# Mutational analysis of a minibinder against a response regulator

The binder covered a mixed surface on a response regulator from Candidatus Binatus sp., where a helical patch of alanine, leucine and methionine side chains lay beside loops rich in aspartate. The target sequence may represent a single domain of the protein.

Target: MQSDPEREGPDILVVEDDEDAREALVALLQMKGYHAVPAGNGREALDYLDQASAPELIILDLWMPVMDGWQFRAEQARNPRLAHIPVIVVTALSDRADIDANEVIIKPVDVDRLLTKVDQYCRREPRP

Starting binder, 85 residues: NEEEDEKLAGIVVKAFRTSQALYQAAKAKAEAGEDGDDDDEELEAFLEKIFLIGFPILMTLMAVLKERRRRRMLKKKKKKKKKKQ

Co-folded model of the target and the binder:
């Protein structure tokens, strides 16, 4: 296992309150070669972002305790350092996915679609 | 009903984590193995497919059970407000 020596911070921050769903998503992304880190709600995600190098992509659930996905997006938008990080929302609530995000994916998750969108935002330039 | 939901979650989580562990073990064996051991690579690929089938099942079930729990909590709050009147 080797990290990219010119890259600081993870490729992807995964924000999901259900521990099993969160671990499953991290495992999927790592299986495909991405460095993913977890956060259990929007507050944990912001705390991580305050202390660490920014990820290339955030994958975000909407319904979470403490700070939900709508609240997280509002805080992200107010912070010029964070506002430009792309966000994919993955959620079960198709009729209530009223959020400003780069992509919204409704469960059940089509894995190929998810990974295609992740690759589009996280690794847009070819790697030799 | 809540107890049954937790049972279902436990079964699915255990099955998924088993598939993840099997895949990781097969991957490690294939990476440590000799050149040209196609059987190890075939096993790894099969277990990867099993993991990829299980992933959306787990994600969707957890979301469904979360919504069912939310609905049960809202019903309890509505009954408590009615009794306090």
């Amino acid at each position: 296992m080797q990290s990219d020596p010119e890259r600081e911070g993870p490729d992807i921050l995964v924000v999901e309150d259900d521990e099993d769903a969160r671990e499953a998503l991290v495992a999927l992304l790592q299986m495909k070669g991405y460095h993913a880190v977890p956060a259990g709600n929007g507050r944990e995600a912001l705390d991580y972002l305050d202390q660490a190098s920014a990820p290339e992509l955030i994958i975000l659930d909407l319904w979470m305790p403490v700070m939900d996905g709508w609240q997280f997006r509002a805080e992200q938008a107010r912070n010029p350092r964070l506002a430009h990080i792309p966000v994919i929302v993955v959620t079960a609530l198709s009729d209530r996915a009223d959020i400003d995000a780069n992509e919204v994916i409704i469960k059940p998750v089509d894995v190929d679609r998810l990974l295609t969108k992740v690759d589009q935002y996280c690794r847009r330039e070819p790697r030799p | 009903n809540e107890e049954e939901d937790e049972k279902l979650a436990g079964i699915v989580v255990k099955a998924f984590r088993t598939s993840q562990a099997l895949y990781q073990a097969a991957k490690a064996k294939a990476e440590a193995g000799e050149d040209g051991d196609d059987d190890d690579e075939e096993l790894e690929a099969f277990l990867e497919k099993i993991f990829l089938i299980g992933f959306p099942i787990l994600m969707t079930l957890m979301a469904v059970l979360k919504e069912r729990r939310r609905r049960r909590m809202l019903k309890k709050k509505k009954k408590k407000k009615k009794k306090k009147q």

All structures and effects were computed rather than measured, each effect coming from a comparison of predicted interfaces. Every mutant was made from, and judged against, the best design at that point, called the parent sequence.

## The helical face and its margins

The first mutant combined E to A at position 48, L to Q at 52, F to Y at 55 and M to F at 59, all in the binder's second helix. Predicted binding was far weaker. E48 had formed a salt bridge with target K32, L52 had lain at the margin, and M59 had touched target A21. F55 had rested among target A24, L25, L28, V109 and V111, nonpolar surroundings that may suit a hydroxyl poorly. The mutant could not be placed reliably, so its contacts were unknown.

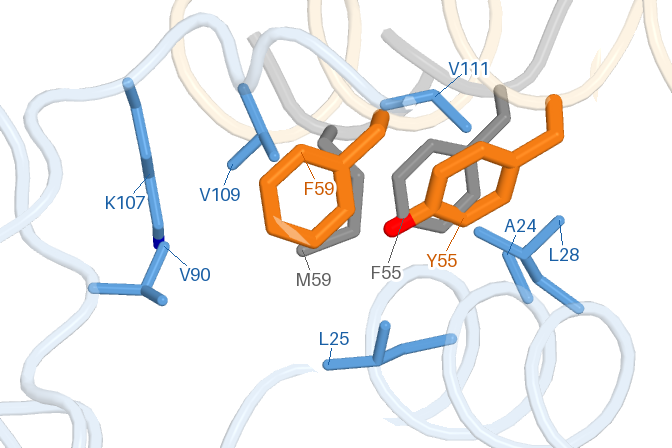
F to Y at position 55 and M to F at 59 near target L25, L28 and V109, with old side chains gray, new ones orange and target residues blue. Only one of the repeated predictions is pictured each time, with dashes for its possible hydrogen bonds; the text goes by what most predictions agree on, which may be fewer bonds.

Changing F to W at position 16 and F to L at 51 had a strongly negative predicted effect. F16, in the first helix, had lain against target A24, and F51 against target A27, L28 and M31. No dependable binding geometry emerged, but enlarging one ring and removing the other may have spoiled the fit.

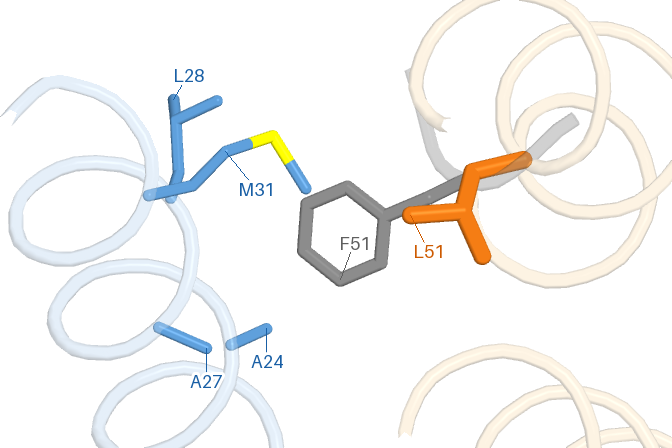
F to L at position 51, overlaid on the parent pose beside target A27, L28 and M31.

With Y to I at position 23 and R to H at 70, the design was expected to be a much weaker binder. Y23 had leaned on target M31, which the shorter isoleucine hardly reached, and histidine lost the arginine's faint contact with target W63. New packing by binder M59 and M62 evidently did not compensate.

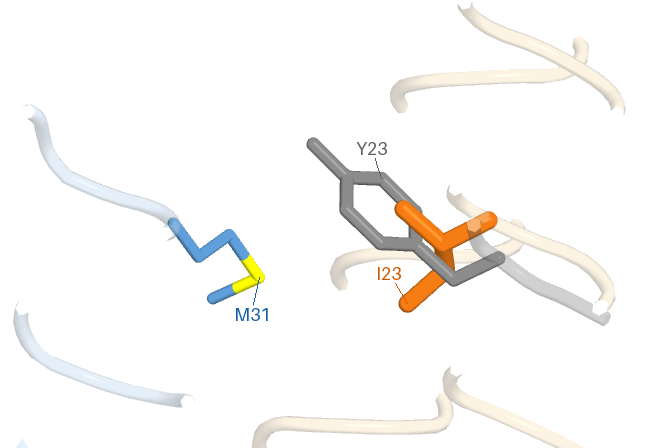
Y to I at position 23 beside target M31.

The next mutant carried R to S at position 17 and E to R at 67. By the model, it was far less likely to bind, and its placement was uncertain. R17 had formed salt bridges with target D20 and E23, which serine cannot replace, whereas E67 had only grazed target L93.

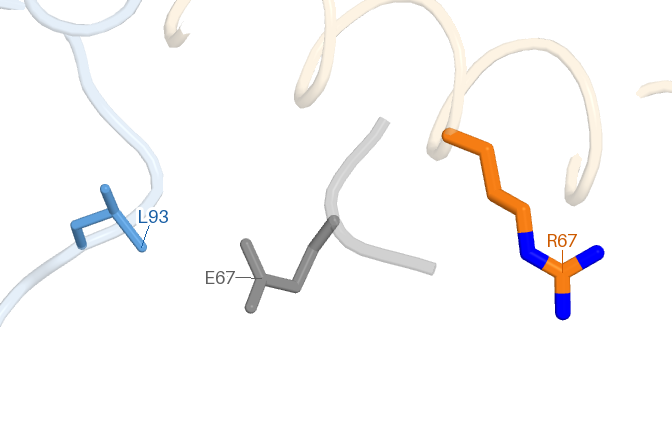
E to R at position 67, overlaid on the parent pose near target L93.

Pairing Y to K at position 23 with E to Y at 48 made predicted binding much weaker. Both original residues had touched target M31, and tyrosine lacks the charge that paired E48 with target K32. These losses offered a plausible cause, although the modelled complex was too uncertain to confirm them.

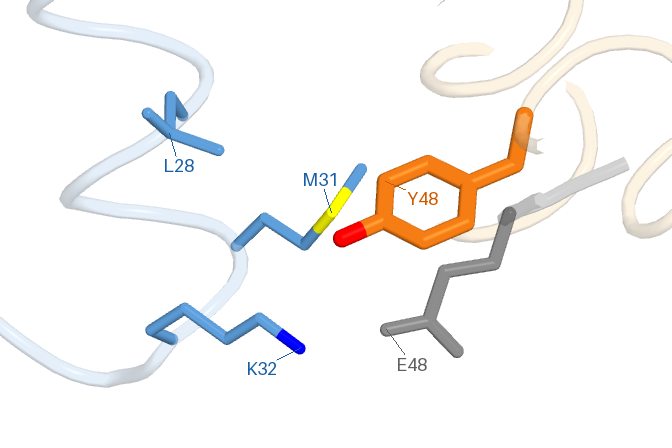
E to Y at position 48, overlaid on the parent pose near target M31 and K32.

For R to P at position 17 with L to T at 52, the predicted effect was strongly negative. L52 had only brushed the patch around target L28. Proline removed the charge facing target D20 and E23 and may also have distorted the first helix, though no trustworthy pose was obtained.

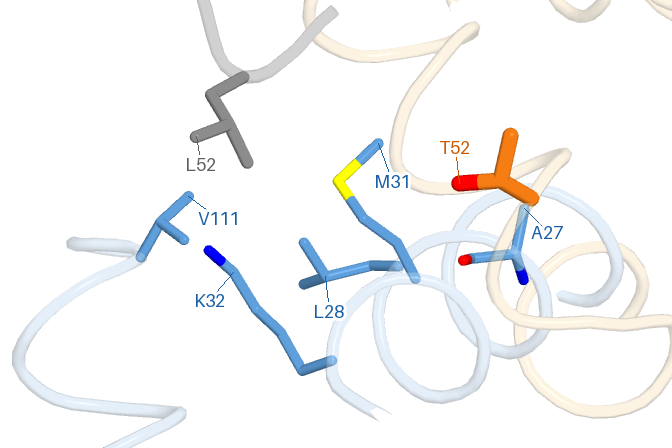
L to T at position 52, overlaid on the parent pose near target L28, M31 and V111.

## The target loops and the periphery

Mutating P to Q at position 56 and R to K at 70 gave stronger predicted binding. Where proline had simply rested on target V111, glutamine hydrogen-bonded to the backbone of target V109 and V111, and it is also generally better suited to a helix. K70 settled against target W63 and formed a salt bridge with target D95. Nearby, binder E67 gained a hydrogen bond to target S94 but approached the like-charged D95. The mutations could not be credited separately, and both entered the parent sequence.

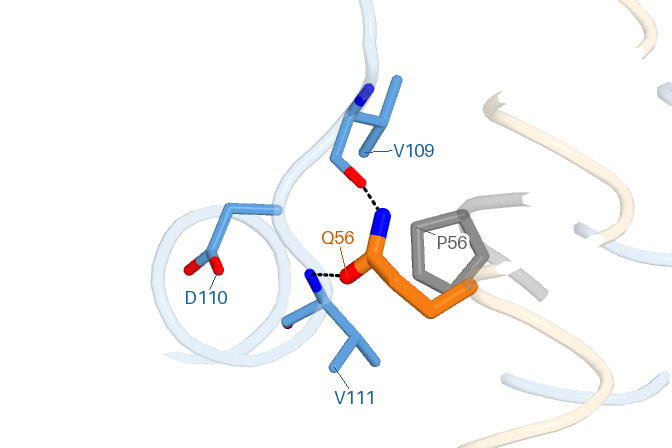
P to Q at position 56 beside target V109, D110 and V111.

A mutant with Q to G at position 56 and K to R at 70 was expected to be a weaker binder. Neither new residue held a steady contact, so the backbone hydrogen bonds and the bridge to target D95 disappeared. Positive charge alone seemed insufficient to make that bridge.

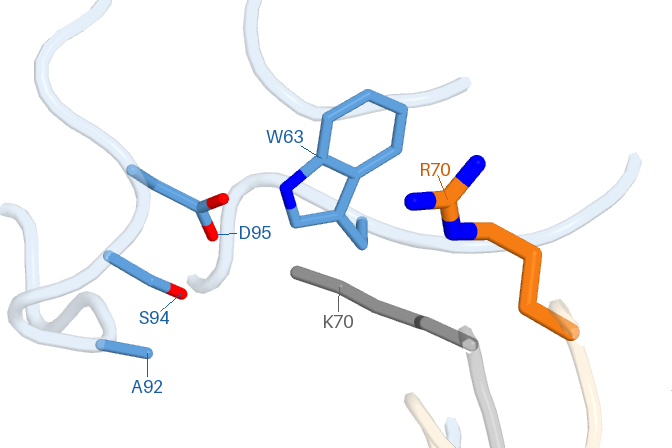
K to R at position 70 near target W63 and D95.

The following mutant combined F to E at position 16, R to E at 17, E to L at 67 and K to M at 70. Predicted binding was far weaker. All of these positions disengaged, giving up packing on target A24, the hydrogen bond to S94 and salt bridges to E23 and D95. The new glutamates were probably also repelled by target D20 and E23.

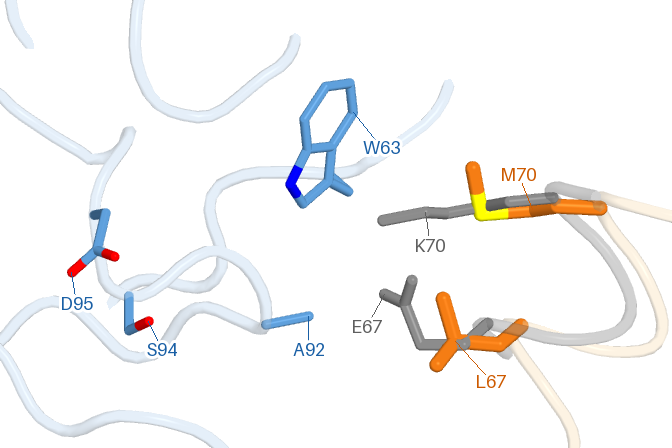
K to M at position 70 and E to L at 67 near target W63, S94 and D95.

Changing K to A at position 27 and D to P at 38 left predicted binding essentially unchanged. Neither position engaged the target steadily before or after, although binder E67 lost its hydrogen bond to target S94. The parent sequence was retained.

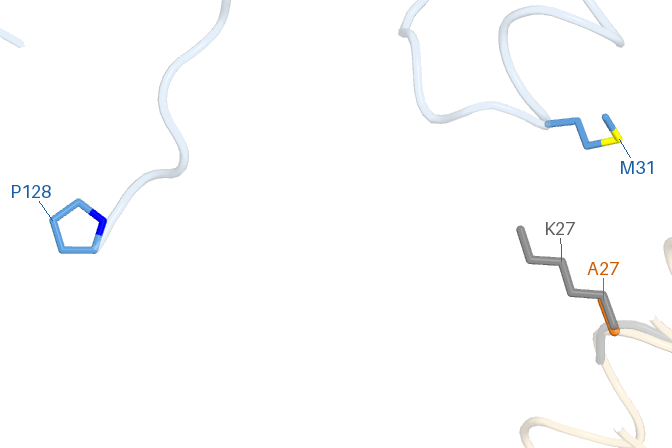
K to A at position 27, with target M31 and P128.

## The hydrophobic patch and the acidic cluster

With V to D at position 13, R to Q at 17, F to N at 51 and F to I at 55, the model found binding much less likely. V13 had touched target D20, where an aspartate would probably be repelled. The mutant, which had no reliable placement, also lacked the charge facing target E23 and the rings covering target L28.

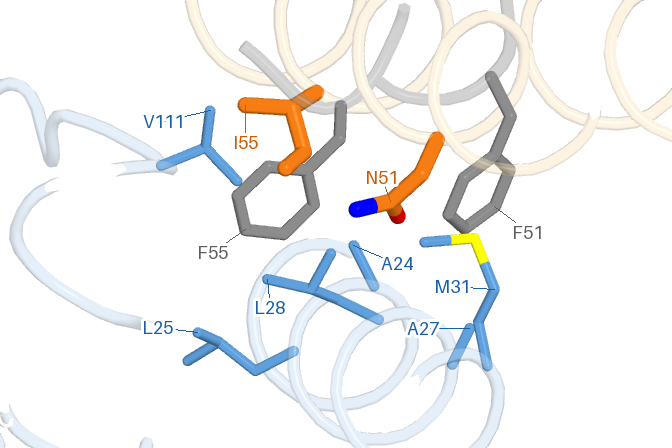
F to I at position 55 and F to N at 51, overlaid on the parent pose near target A24, L28 and M31.

Exchanging F to Y at position 51 and K to R at 66 had a negative predicted effect. Y51 still touched target M31 but traded packing on target A27 and L28 for a hydrogen bond to the L28 backbone. R66 preserved the lysine's salt bridges with target E16, D17 and D61 but no longer lay against target W63. Poorer packing was therefore a possible explanation.

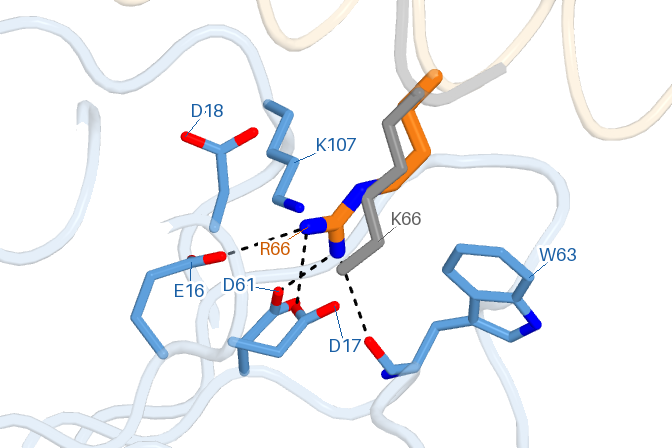
K to R at position 66 among target E16, D17, D61 and W63.

Another mutant carried L to W at position 52, F to S at 55, L to I at 58 and K to V at 70. It was expected to be a far weaker binder. W52 and I58 touched more of the target than the leucines had, but serine lost target L25 and V111, and valine kept target W63 without the bridge to D95. Binder Q56 also lost its bond to target V109. Added peripheral contact apparently could not offset these losses.

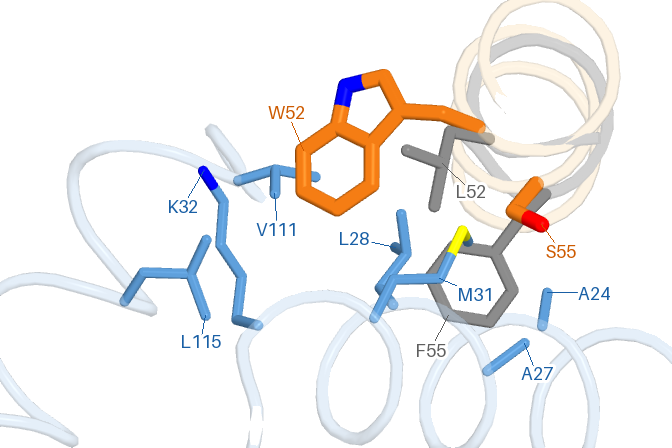
L to W at position 52 and F to S at 55 near target L28, M31 and V111, with the parent binder overlaid on the new pose.

After M to Y at position 59 and K to V at 66, predicted binding was much weaker. Tyrosine retained target A21 but lost the methionine's contacts with L25 and V109. Valine merely brushed target D18, leaving the acidic cluster of E16, D17 and D61 without its lysine partner, probably at considerable cost.

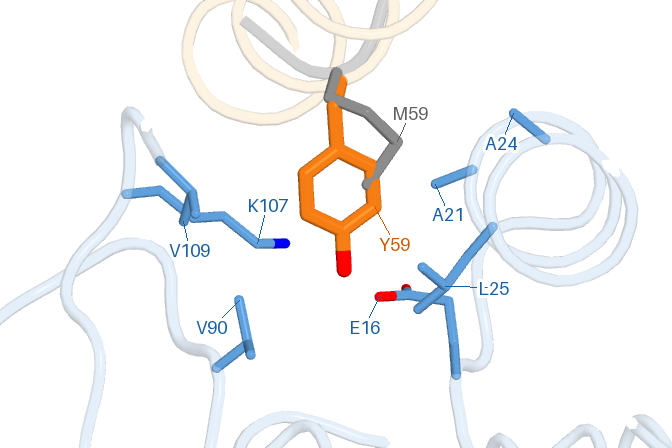
M to Y at position 59 near target A21, L25 and V109.

## The ends of the target helix

The combination of V to M at position 13, D to P at 38, M to L at 62 and M to E at 73 had a positive predicted effect. The longer M13 reached target E23 as well as D20, and L62 added target D20 to the existing contact with A21. P38 made no steady contact, and E73 only skimmed target W63. Elsewhere, binder F16 gained target A27, and binder R69 formed a salt bridge with target D17. Fuller coverage of the helix may have helped, though no mutation was isolated. All were carried into the parent sequence.

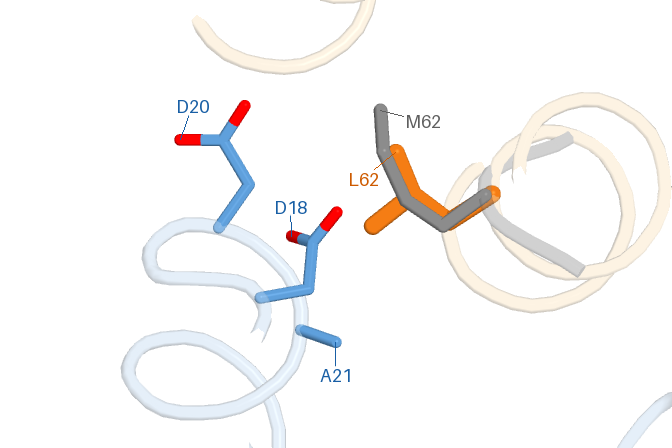
M to L at position 62 beside target D18, D20 and A21.

Mutating Y to F at position 23 and D to G at 35, in a binder loop, made no appreciable difference to predicted binding. F23 lay against target M31 as tyrosine had, suggesting that the hydroxyl was dispensable, and position 35 stayed clear of the target. Binder Q24 and K27 gained contact with M31 while E48 and L52 lost it. Neither mutation was kept.

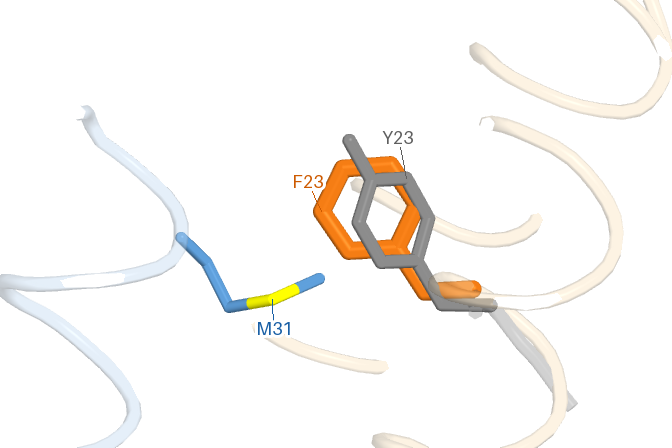
Y to F at position 23 beside target M31.

## The interface as a whole

The best design carried M13, P38, Q56, L62, K70 and E73. Its modelled interface was confident, and its predicted binding was far stronger than that of the starting binder.

Final binder: NEEEDEKLAGIVMKAFRTSQALYQAAKAKAEAGEDGDPDDEELEAFLEKIFLIGFQILMTLLAVLKERRKRRELKKKKKKKKKKQ

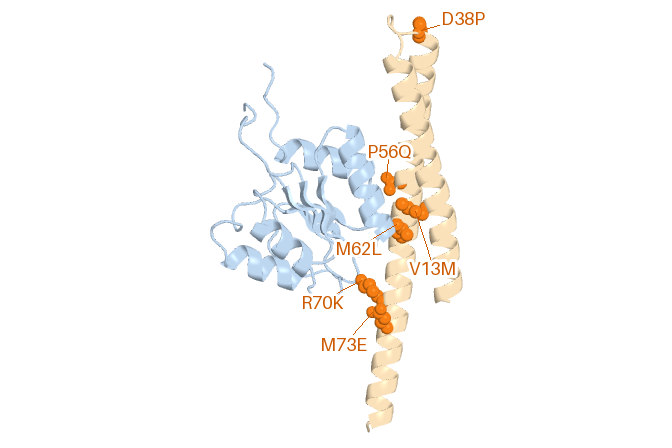
The final complex, with the target pale blue, the binder pale orange and side chains that differ from the start as orange spheres.

Because mutations always came in groups, preferences at single positions remained inferences. On the target's hydrophobic patch, the predictions favored phenylalanine at binder positions 16, 51 and 55, methionine at 59 and an aromatic ring at 23, with M13 and L62 extending the packing toward target D20. They favored glutamine at 56 to bond with the backbone of target V109 and V111. Around these, they favored complementary charges: binder R17 for target D20 and E23, E48 for K32, K66 for the acidic cluster and K70 for D95. They disfavored mutants that shrank the central rings or made them polar, removed those charges, or placed acidic side chains opposite target D20 and E23.